The target is a bacterial transcriptional regulator of the PadR-like family.

Target sequence: MPPKRKQQYRHMPAFILLALAEGPIHGGAIHTVLAERMPLYKPDTSAIYRTLQQLEQDGEVVSEWDTSKSGPARKRYQLTGAGWKKLEYWREDIEMRIANLQYFLTTYQAIVKG

Starting minibinder sequence: SEERVKELVRLAFSAIIAAMATGDPAEKARNTQEAQEALAQAEDILAKNPLPKKLKDDIHDVKFNILVLMAQLQ

Predicted structure:
Amino acid sequence: MPPKRKQQYRHMPAFILLALAEGPIHGGAIHTVLAERMPLYKPDTSAIYRTLQQLEQDGEVVSEWDTSKSGPARKRYQLTGAGWKKLEYWREDIEMRIANLQYFLTTYQAIVKG
Amino acid sequence: SEERVKELVRLAFSAIIAAMATGDPAEKARNTQEAQEALAQAEDILAKNPLPKKLKDDIHDVKFNILVLMAQLQ
């Protein structure tokens, strides 16, 4: 049986912050960015919204209403200084996870082949 | 089906604008519900049909705005 779906939402904050590191964007556009860059992961818009709320509560992003285009006003998000610092934390965390996953795969193959 | 989704997106945006403009919580709730109903129909069509990227982006934008409105109603 295939393993249960990974807790990919654990890294959703990292990828949201990464998307915002390229510049302020509207909340709806974050879904499009994540879906295009991570085609095997289909982010849920509600989960993105809840994550953005938590990031704002933690002071890592800020939002403002953008009324510069026709249609309804949209929330635009951007990183704070704390957000940049948190993005660096995620970079380090992800590097360690890659190393650990590589160790698991090579060790598992050596054990079952041996 | 593309033309139907364009109509649903326009209806949802119109309802979102009205919901954002009003100070009356009951009027905000009614307009938010209209936007939710239009979104549900658009999502059903999207689940069954390929759609241009622009329309898919519009659907997600509508959904995000509705989530913001729902949070304001609580």
């Amino acid at each position: 049986m295939p393993p249960k779906r990974k807790q990919q939402y654990r890294h959703m904050p990292a990828f949201i912050l990464l998307a915002l590191a390229e510049g302020p964007i509207h909340g709806g556009a974050i879904h499009t960015v994540l879906a295009e860059r991570m085609p095997l992961y289909k982010p849920d818009t509600s989960a993105i919204y809840r994550t953005l709320q938590q990031l704002e509560q933690d002071g890592e992003v800020v939002s403002e209403w953008d009324t510069s285009k026709s249609g309804p006003a949209r929330k635009r998000y951007q990183l704070t200084g704390a957000g940049w610092k948190k993005l660096e934390y995620w970079r380090e965390d992800i590097e360690m996870r890659i190393a650990n996953l590589q160790y698991f795969l090579t060790t598992y193959q050596a054990i079952v082949k041996g | 089906s593309e033309e139907r989704v364009k109509e649903l997106v326009r209806l949802a945006f119109s309802a979102i604008i009205a919901a954002m403009a009003t100070g009356d919580p009951a009027e905000k709730a009614r307009n938010t519900q209209e936007a939710q109903e239009a979104l549900a129909q658009a999502e059903d069509i999207l689940a069954k049909n390929p759609l241009p990227k622009k329309l898919k982006d519009d659907i997600h934008d509508v959904k995000f705005n509705i989530l913001v409105l729902m949070a304001q109603l609580q």

The structures and binding outcomes here are all predictions, with no experimental measurements behind them.

Is the mutant that changes the binder's phenylalanine 64 to serine worth pursuing for binding? Phe64, on helix 3, nestles among the target's Gly27, Gly28, Thr45, Tyr49, Leu52 and Tyr77.

No, it is predicted to bind worse, so the starting design remains the running best. The mutant cannot be placed reliably on the target, leaving its contacts unknown. A small, polar serine probably leaves empty the pocket that the ring fills.

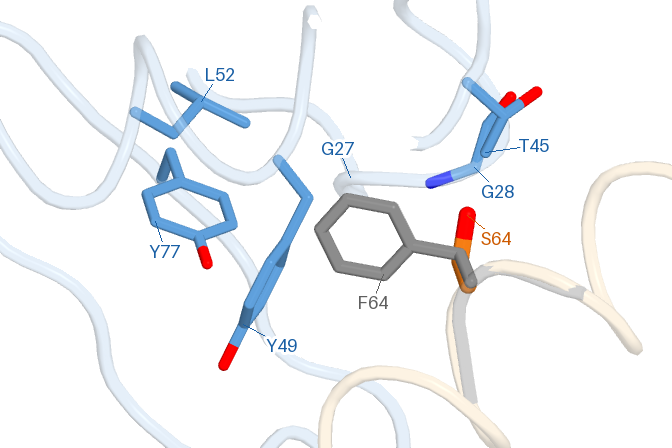
Phenylalanine 64 to serine is laid onto the starting design's pose, with the old side chain gray, the new one orange and target residues, including Tyr49, Leu52 and Tyr77, blue. The close-ups each come from a single predicted structure, whose polar contacts are dashed; the discussion ignores those that don't recur across predictions.

Does isoleucine 17 to threonine improve binding to the target? Ile17, on the binder's helix 1, rests against Gly71 and Pro72 in a target loop.

Yes, predicted binding improves greatly, and this mutant becomes the running best. Thr17 hydrogen-bonds to the backbone of target Ala73, while the binder's Phe13, Ile16 and Met20 gain contacts with target Arg74, Trp65 and Thr67, respectively. The hydroxyl likely gives the loop backbone a partner that isoleucine cannot offer, helping the helix settle.

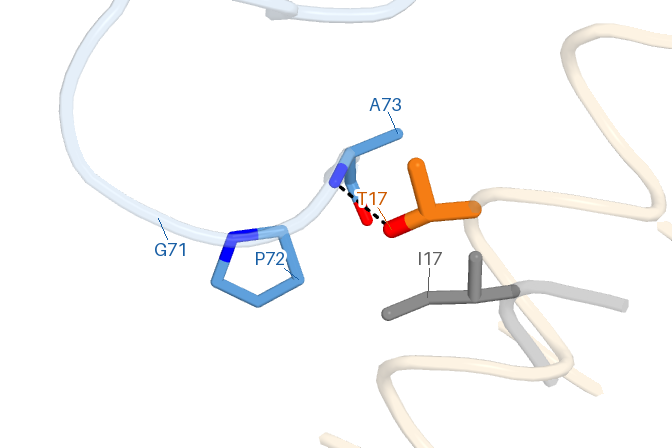
Isoleucine 17 to threonine is shown with target Gly71, Pro72 and Ala73.

Changing aspartate 61 to arginine, where helix 3 forms a salt bridge with target Arg74, makes a better binder than the running best: agree or disagree?

Disagree; it is predicted to bind far worse. Arg61 lies against target Gly28, and the salt bridge is gone. Helix 1 also loses contacts, including Thr17's hydrogen bond. Putting a positive charge beside Arg74 probably turns attraction into repulsion and unsettles the wider interface.

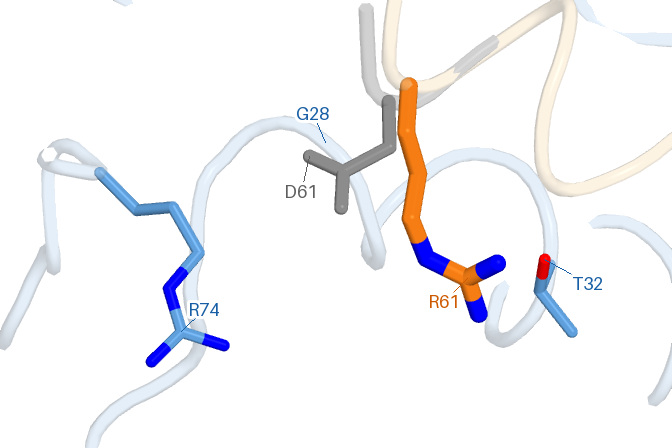
Aspartate 61 to arginine is shown with target Gly28, Thr32 and Arg74.

Gain, loss or no change from leucine 69 to lysine? Leu69, on the binder's helix 3, leans on Trp65 in a target strand.

A large predicted loss. No dependable bound arrangement emerges for this mutant, so the explanation rests on general chemistry: a flexible, charged lysine is likely a poor substitute for leucine against a tryptophan ring.

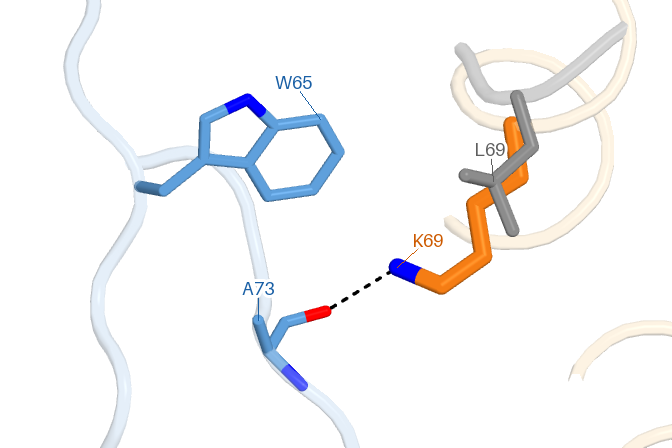
Leucine 69 to lysine is shown with target Trp65 and Ala73.

Does the binder bind the target better with histidine 60 to valine? His60, on helix 3, touches target His31 and hydrogen-bonds to target Thr45.

No, its computed binding is far worse. Val60 meets target Gly28 and His31 but cannot bond to Thr45, and the binder's Thr17 loses its hydrogen bond too. The missing polar group may be responsible, perhaps along with valine's branched shape, which suits a helix poorly.

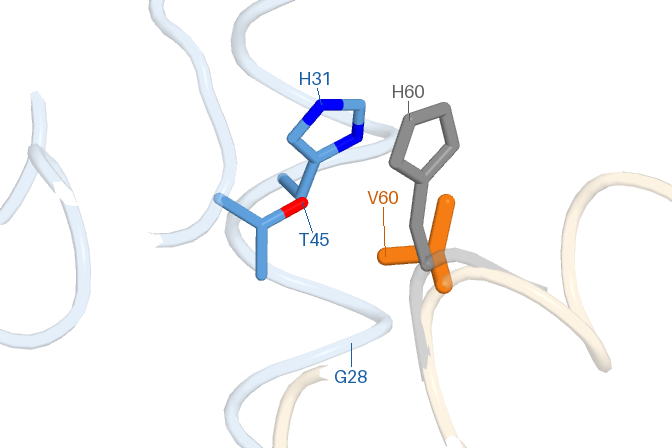
Histidine 60 to valine is shown with target Gly28, His31 and Thr45.

Is the methionine 20 to valine mutant worth pursuing? Met20 reaches from helix 1 to the target's Trp65, Thr67 and Ala73.

Yes, it is predicted to bind better, and Val20 joins Thr17 in the running best. Valine keeps the contacts with Trp65 and Ala73 but gives up Thr67. The binder's Ile16 also eases off Trp65, and its Asp57 loses a hydrogen bond to target Thr32. These losses do not explain the gain, though a compact side chain may cost less to hold still than a flexible methionine.

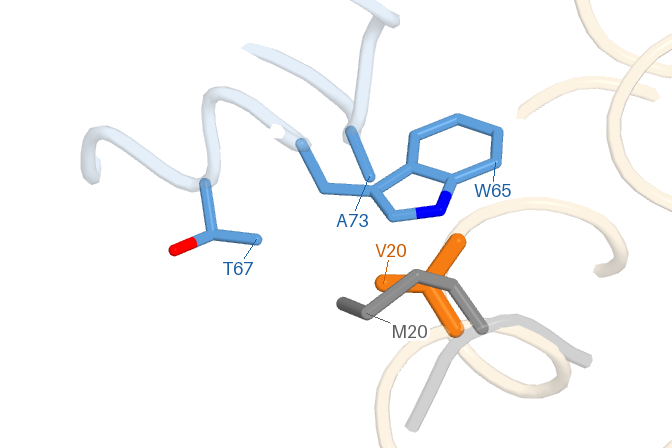
Methionine 20 to valine is shown with target Trp65, Thr67 and Ala73.

Does isoleucine 16 to glycine improve binding? In the running best, this helix 1 residue only grazes target Trp65 and Ala73.

No, it makes predicted binding worse. Gly16 has no lasting contact with the target, and packing against target Arg74 shifts from the binder's Phe13 and Asn65 to its Asp61. Glycine may loosen the helix, so even a lightly engaged side chain can matter as support.

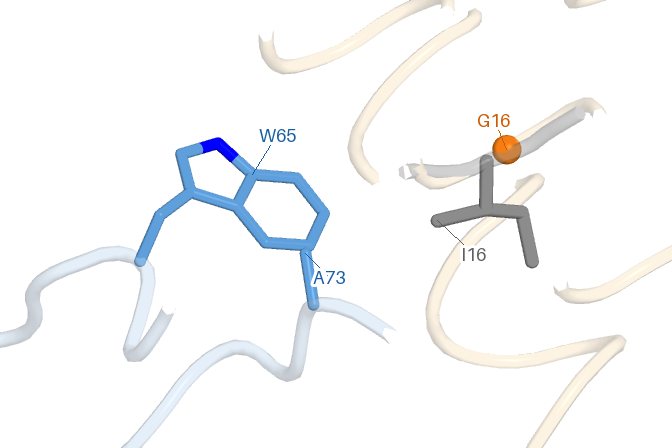
Isoleucine 16 to glycine is shown with target Trp65 and Ala73.

The binder's Gln72, near the end of helix 3, just brushes target Trp65 and Lys75. Would you agree that glutamine 72 to phenylalanine gives a better binder than the running best?

Disagree; it is expected to bind worse. The ring finds no stable partner on the target, despite the nearby tryptophan. It probably adds exposed hydrophobic surface with nothing gained in return.

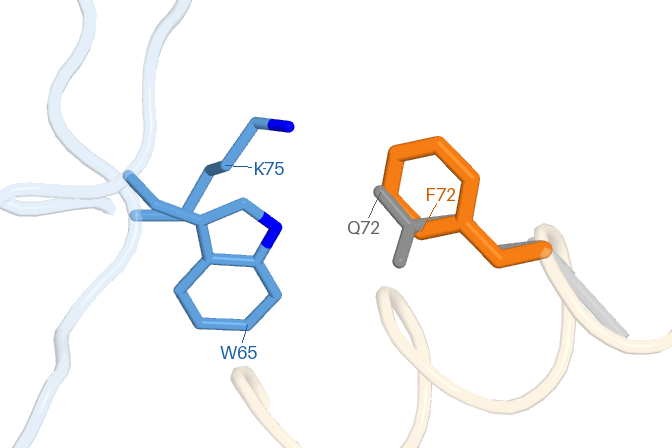
Glutamine 72 to phenylalanine is shown with target Trp65 and Lys75.

Gain, loss or no change from phenylalanine 64 to isoleucine? The binder's ring now sits among target Gly27, Gly28, Thr45, Ile48, Tyr49, Leu52 and Tyr77.

A large loss in modelled binding. Ile64 reaches only Gly27 and Thr45, and new hydrogen bonds from the binder's Asp57 and Asp61 do not make up the difference. Being hydrophobic is apparently not enough here, as the pocket seems to need the length and flat face of the ring.

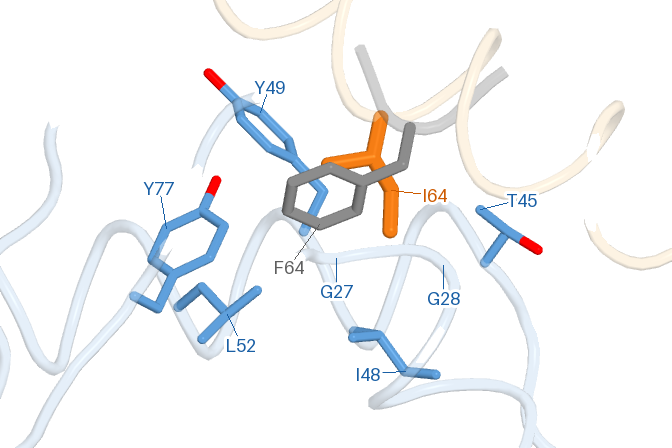
Phenylalanine 64 to isoleucine is shown with target residues including Gly27, Thr45, Tyr49 and Tyr77.

Does the binder hold the target better with glutamine 72 to glutamate? The glutamine makes only glancing contact with target Trp65 and Lys75.

Yes, better by prediction, and Glu72 is carried forward with Thr17 and Val20. It forms a salt bridge with Lys75 and both touches and hydrogen-bonds to Trp65. The binder's Asp57 and His60 also gain hydrogen bonds to target Thr32 and His31, respectively. Since glutamate and glutamine are nearly the same size, the negative charge is the likely source of the benefit.

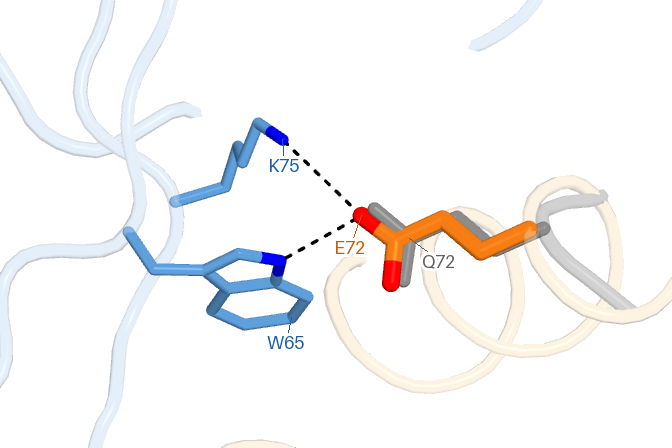
Glutamine 72 to glutamate is shown with target Trp65 and Lys75.

Is isoleucine 16 to histidine worth pursuing, given that the binder's Ile16 lies at the edge of contact with target Trp65 and Ala73?

No, it is predicted to bind far worse. His16 presses more closely on both residues, but the binder's Phe13 loses its packing against target Arg74, as does Thr17 against Ala73. The rigid, polar ring may make its own contacts at the expense of its neighbours' fit.

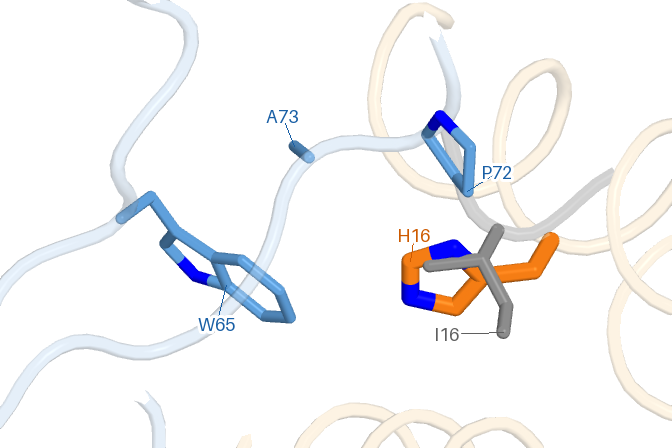
Isoleucine 16 to histidine is shown with target Trp65, Pro72 and Ala73.

Does histidine 60 to serine improve binding? The binder's His60 now rests on target His31 and hydrogen-bonds to both that residue and Thr45.

No, the prediction is roughly neutral, and the running best keeps histidine. Ser60 lets go of His31 but retains the bond to Thr45. Set beside the poor result for valine, this suggests that a hydrogen bond to Thr45 matters more than contact with His31.

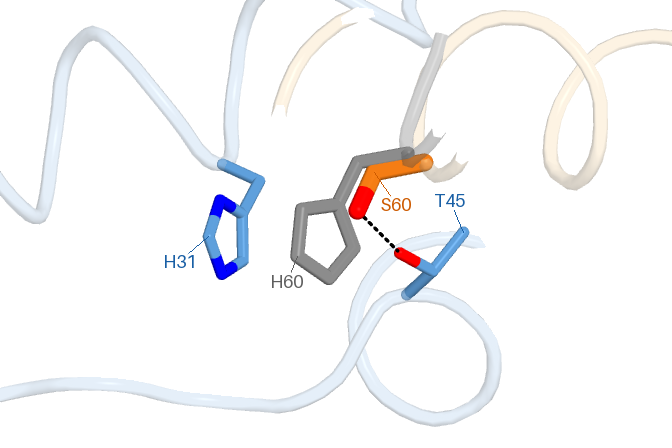
Histidine 60 to serine is shown with target His31 and Thr45.

Valine 20 to isoleucine, where the binder meets target Trp65 and Ala73, improves on the running best: agree or disagree?

Disagree; computed binding is worse. Ile20 touches the same residues, and the binder's Ile16 gains contact with Trp65, but its Thr17 no longer sits snugly against Ala73. Valine has now outperformed both methionine and isoleucine, which suggests that extra bulk here hinders the fit of helix 1.

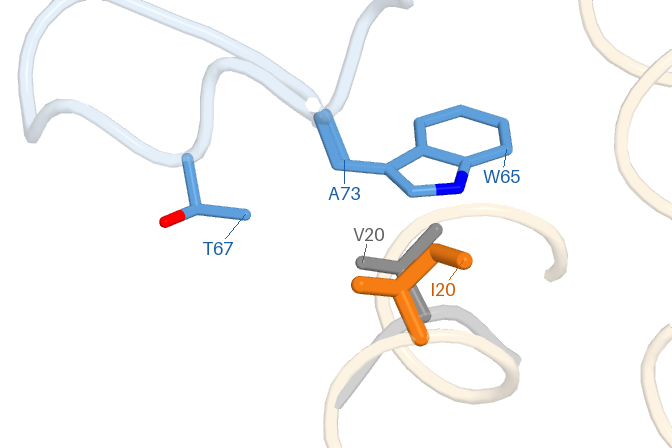
Valine 20 to isoleucine is shown with target Trp65, Thr67 and Ala73.

Gain, loss or no change from threonine 17 to serine? The binder's Thr17 lies against target Ala73 and hydrogen-bonds to its backbone.

Essentially no predicted change, so threonine stays. Ser17 keeps the hydrogen bond while giving up the packing. This supports the idea that the hydroxyl, which both residues have and isoleucine lacks, is the useful feature.

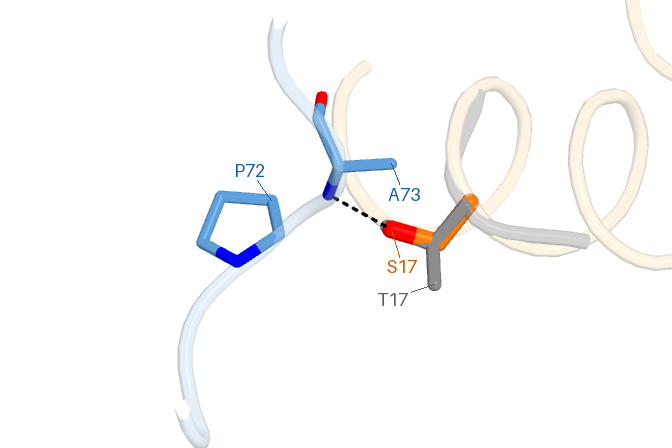
Threonine 17 to serine is shown with target Pro72 and Ala73.

Does the present running best bind better with phenylalanine 64 to serine? Its ring still occupies the target pocket that includes Ile48, Tyr49, Leu52 and Tyr77.

No, it is predicted to bind worse, as with the same mutation in the starting design. Ser64 touches target Gly27 and hydrogen-bonds to the backbone of Gly28, while the binder's Thr17 and His60 lose some contact. A polar bond at the rim apparently cannot replace a filled pocket.

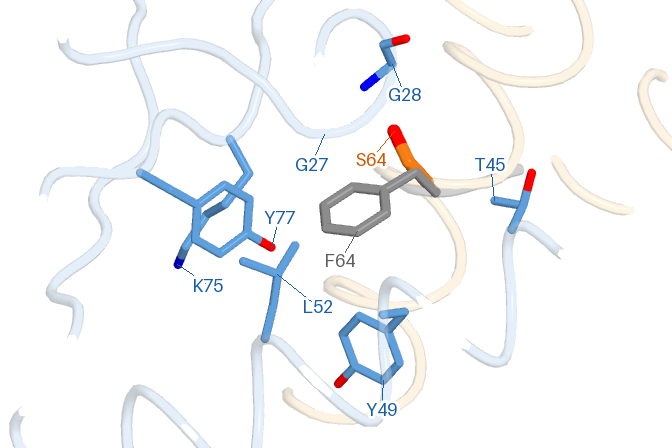
Phenylalanine 64 to serine is shown with target residues including Gly27, Gly28, Tyr49 and Tyr77.

Is the alanine 71 to methionine mutant worth pursuing? Ala71, on the binder's helix 3, scarcely reaches target Tyr49 and Gln53.

Not for binding, which is predicted to be about unchanged, so alanine stays. Met71 only skims the same residues. The position probably lies at the margin of the interface, where a longer side chain has little to fill.

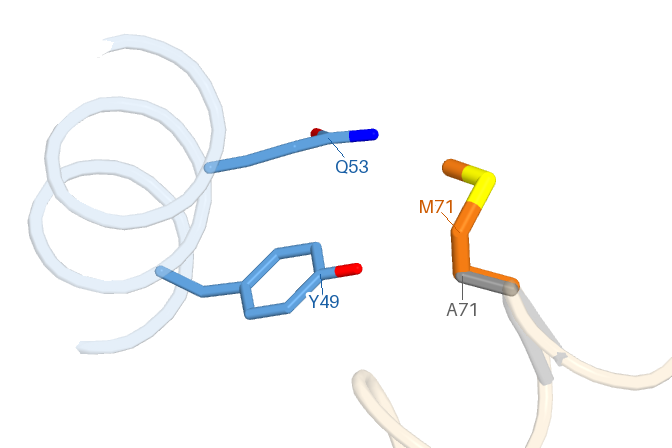
Alanine 71 to methionine is shown with target Tyr49 and Gln53.

Does lysine 53 to asparagine improve binding? The binder's Lys53, early in helix 3, forms a salt bridge with target Glu36.

No, it is roughly neutral in the model, and lysine is retained. Asn53 makes no consistent contact with the target. The salt bridge seems dispensable, perhaps because water competes for charges at this end of the interface.

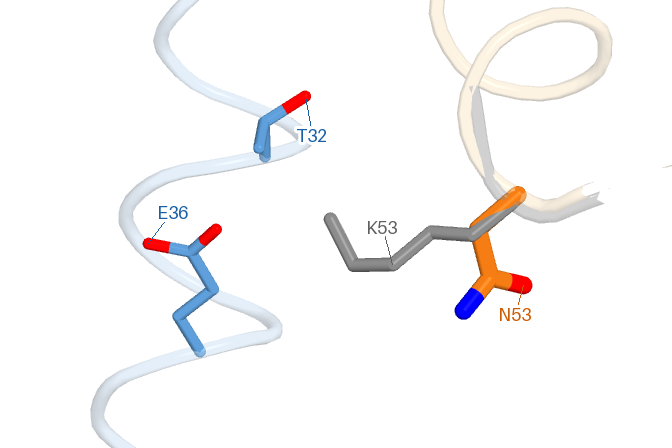
Lysine 53 to asparagine is shown with target Thr32 and Glu36.

Does the binder bind better with alanine 71 to tyrosine? The alanine has only faint contact with target Tyr49 and Gln53.

No, predicted binding is about the same, and the mutation is not kept. Tyr71 does settle against Gln53, but the contact is probably too exposed to add much.

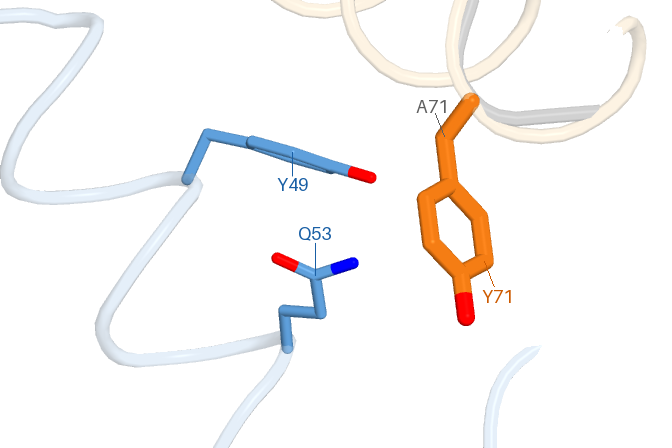
Alanine 71 to tyrosine is shown with target Tyr49 and Gln53.

Which design comes out best overall?

It combines isoleucine 17 to threonine, methionine 20 to valine and glutamine 72 to glutamate. It is predicted to bind far better than the starting design, and its interface is modelled with confidence.

Its sequence: SEERVKELVRLAFSAITAAVATGDPAEKARNTQEAQEALAQAEDILAKNPLPKKLKDDIHDVKFNILVLMAELQ

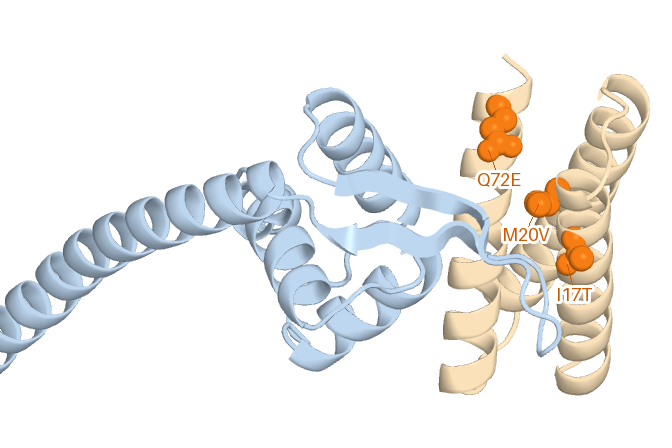
The whole final complex is shown with the target pale blue, the binder pale orange, and the binder's Thr17, Val20 and Glu72 side chains as orange spheres.

What does this target want from a binder?

On binder helix 3, the predictions favor phenylalanine at 64 to fill the pocket lined by target Tyr49, Leu52 and Tyr77, and a hydrophobic leucine at 69 against target Trp65. They favor acidic residues at 61 and 72, facing target Arg74 and Lys75, and a side chain at 60 that can hydrogen-bond to target Thr45, such as histidine or serine. On helix 1, they favor a small hydroxyl-bearing residue at 17 for the backbone of target Ala73, a compact valine at 20 and isoleucine at 16. Binder positions 53 and 71 tolerate the mutations tried.

The changes to avoid, by these predictions, are replacing the binder's ring at 64 with serine or isoleucine, putting positive charge at 61 or 69, using valine at 60 or phenylalanine at 72, adding bulk at 20, and placing glycine or histidine at 16.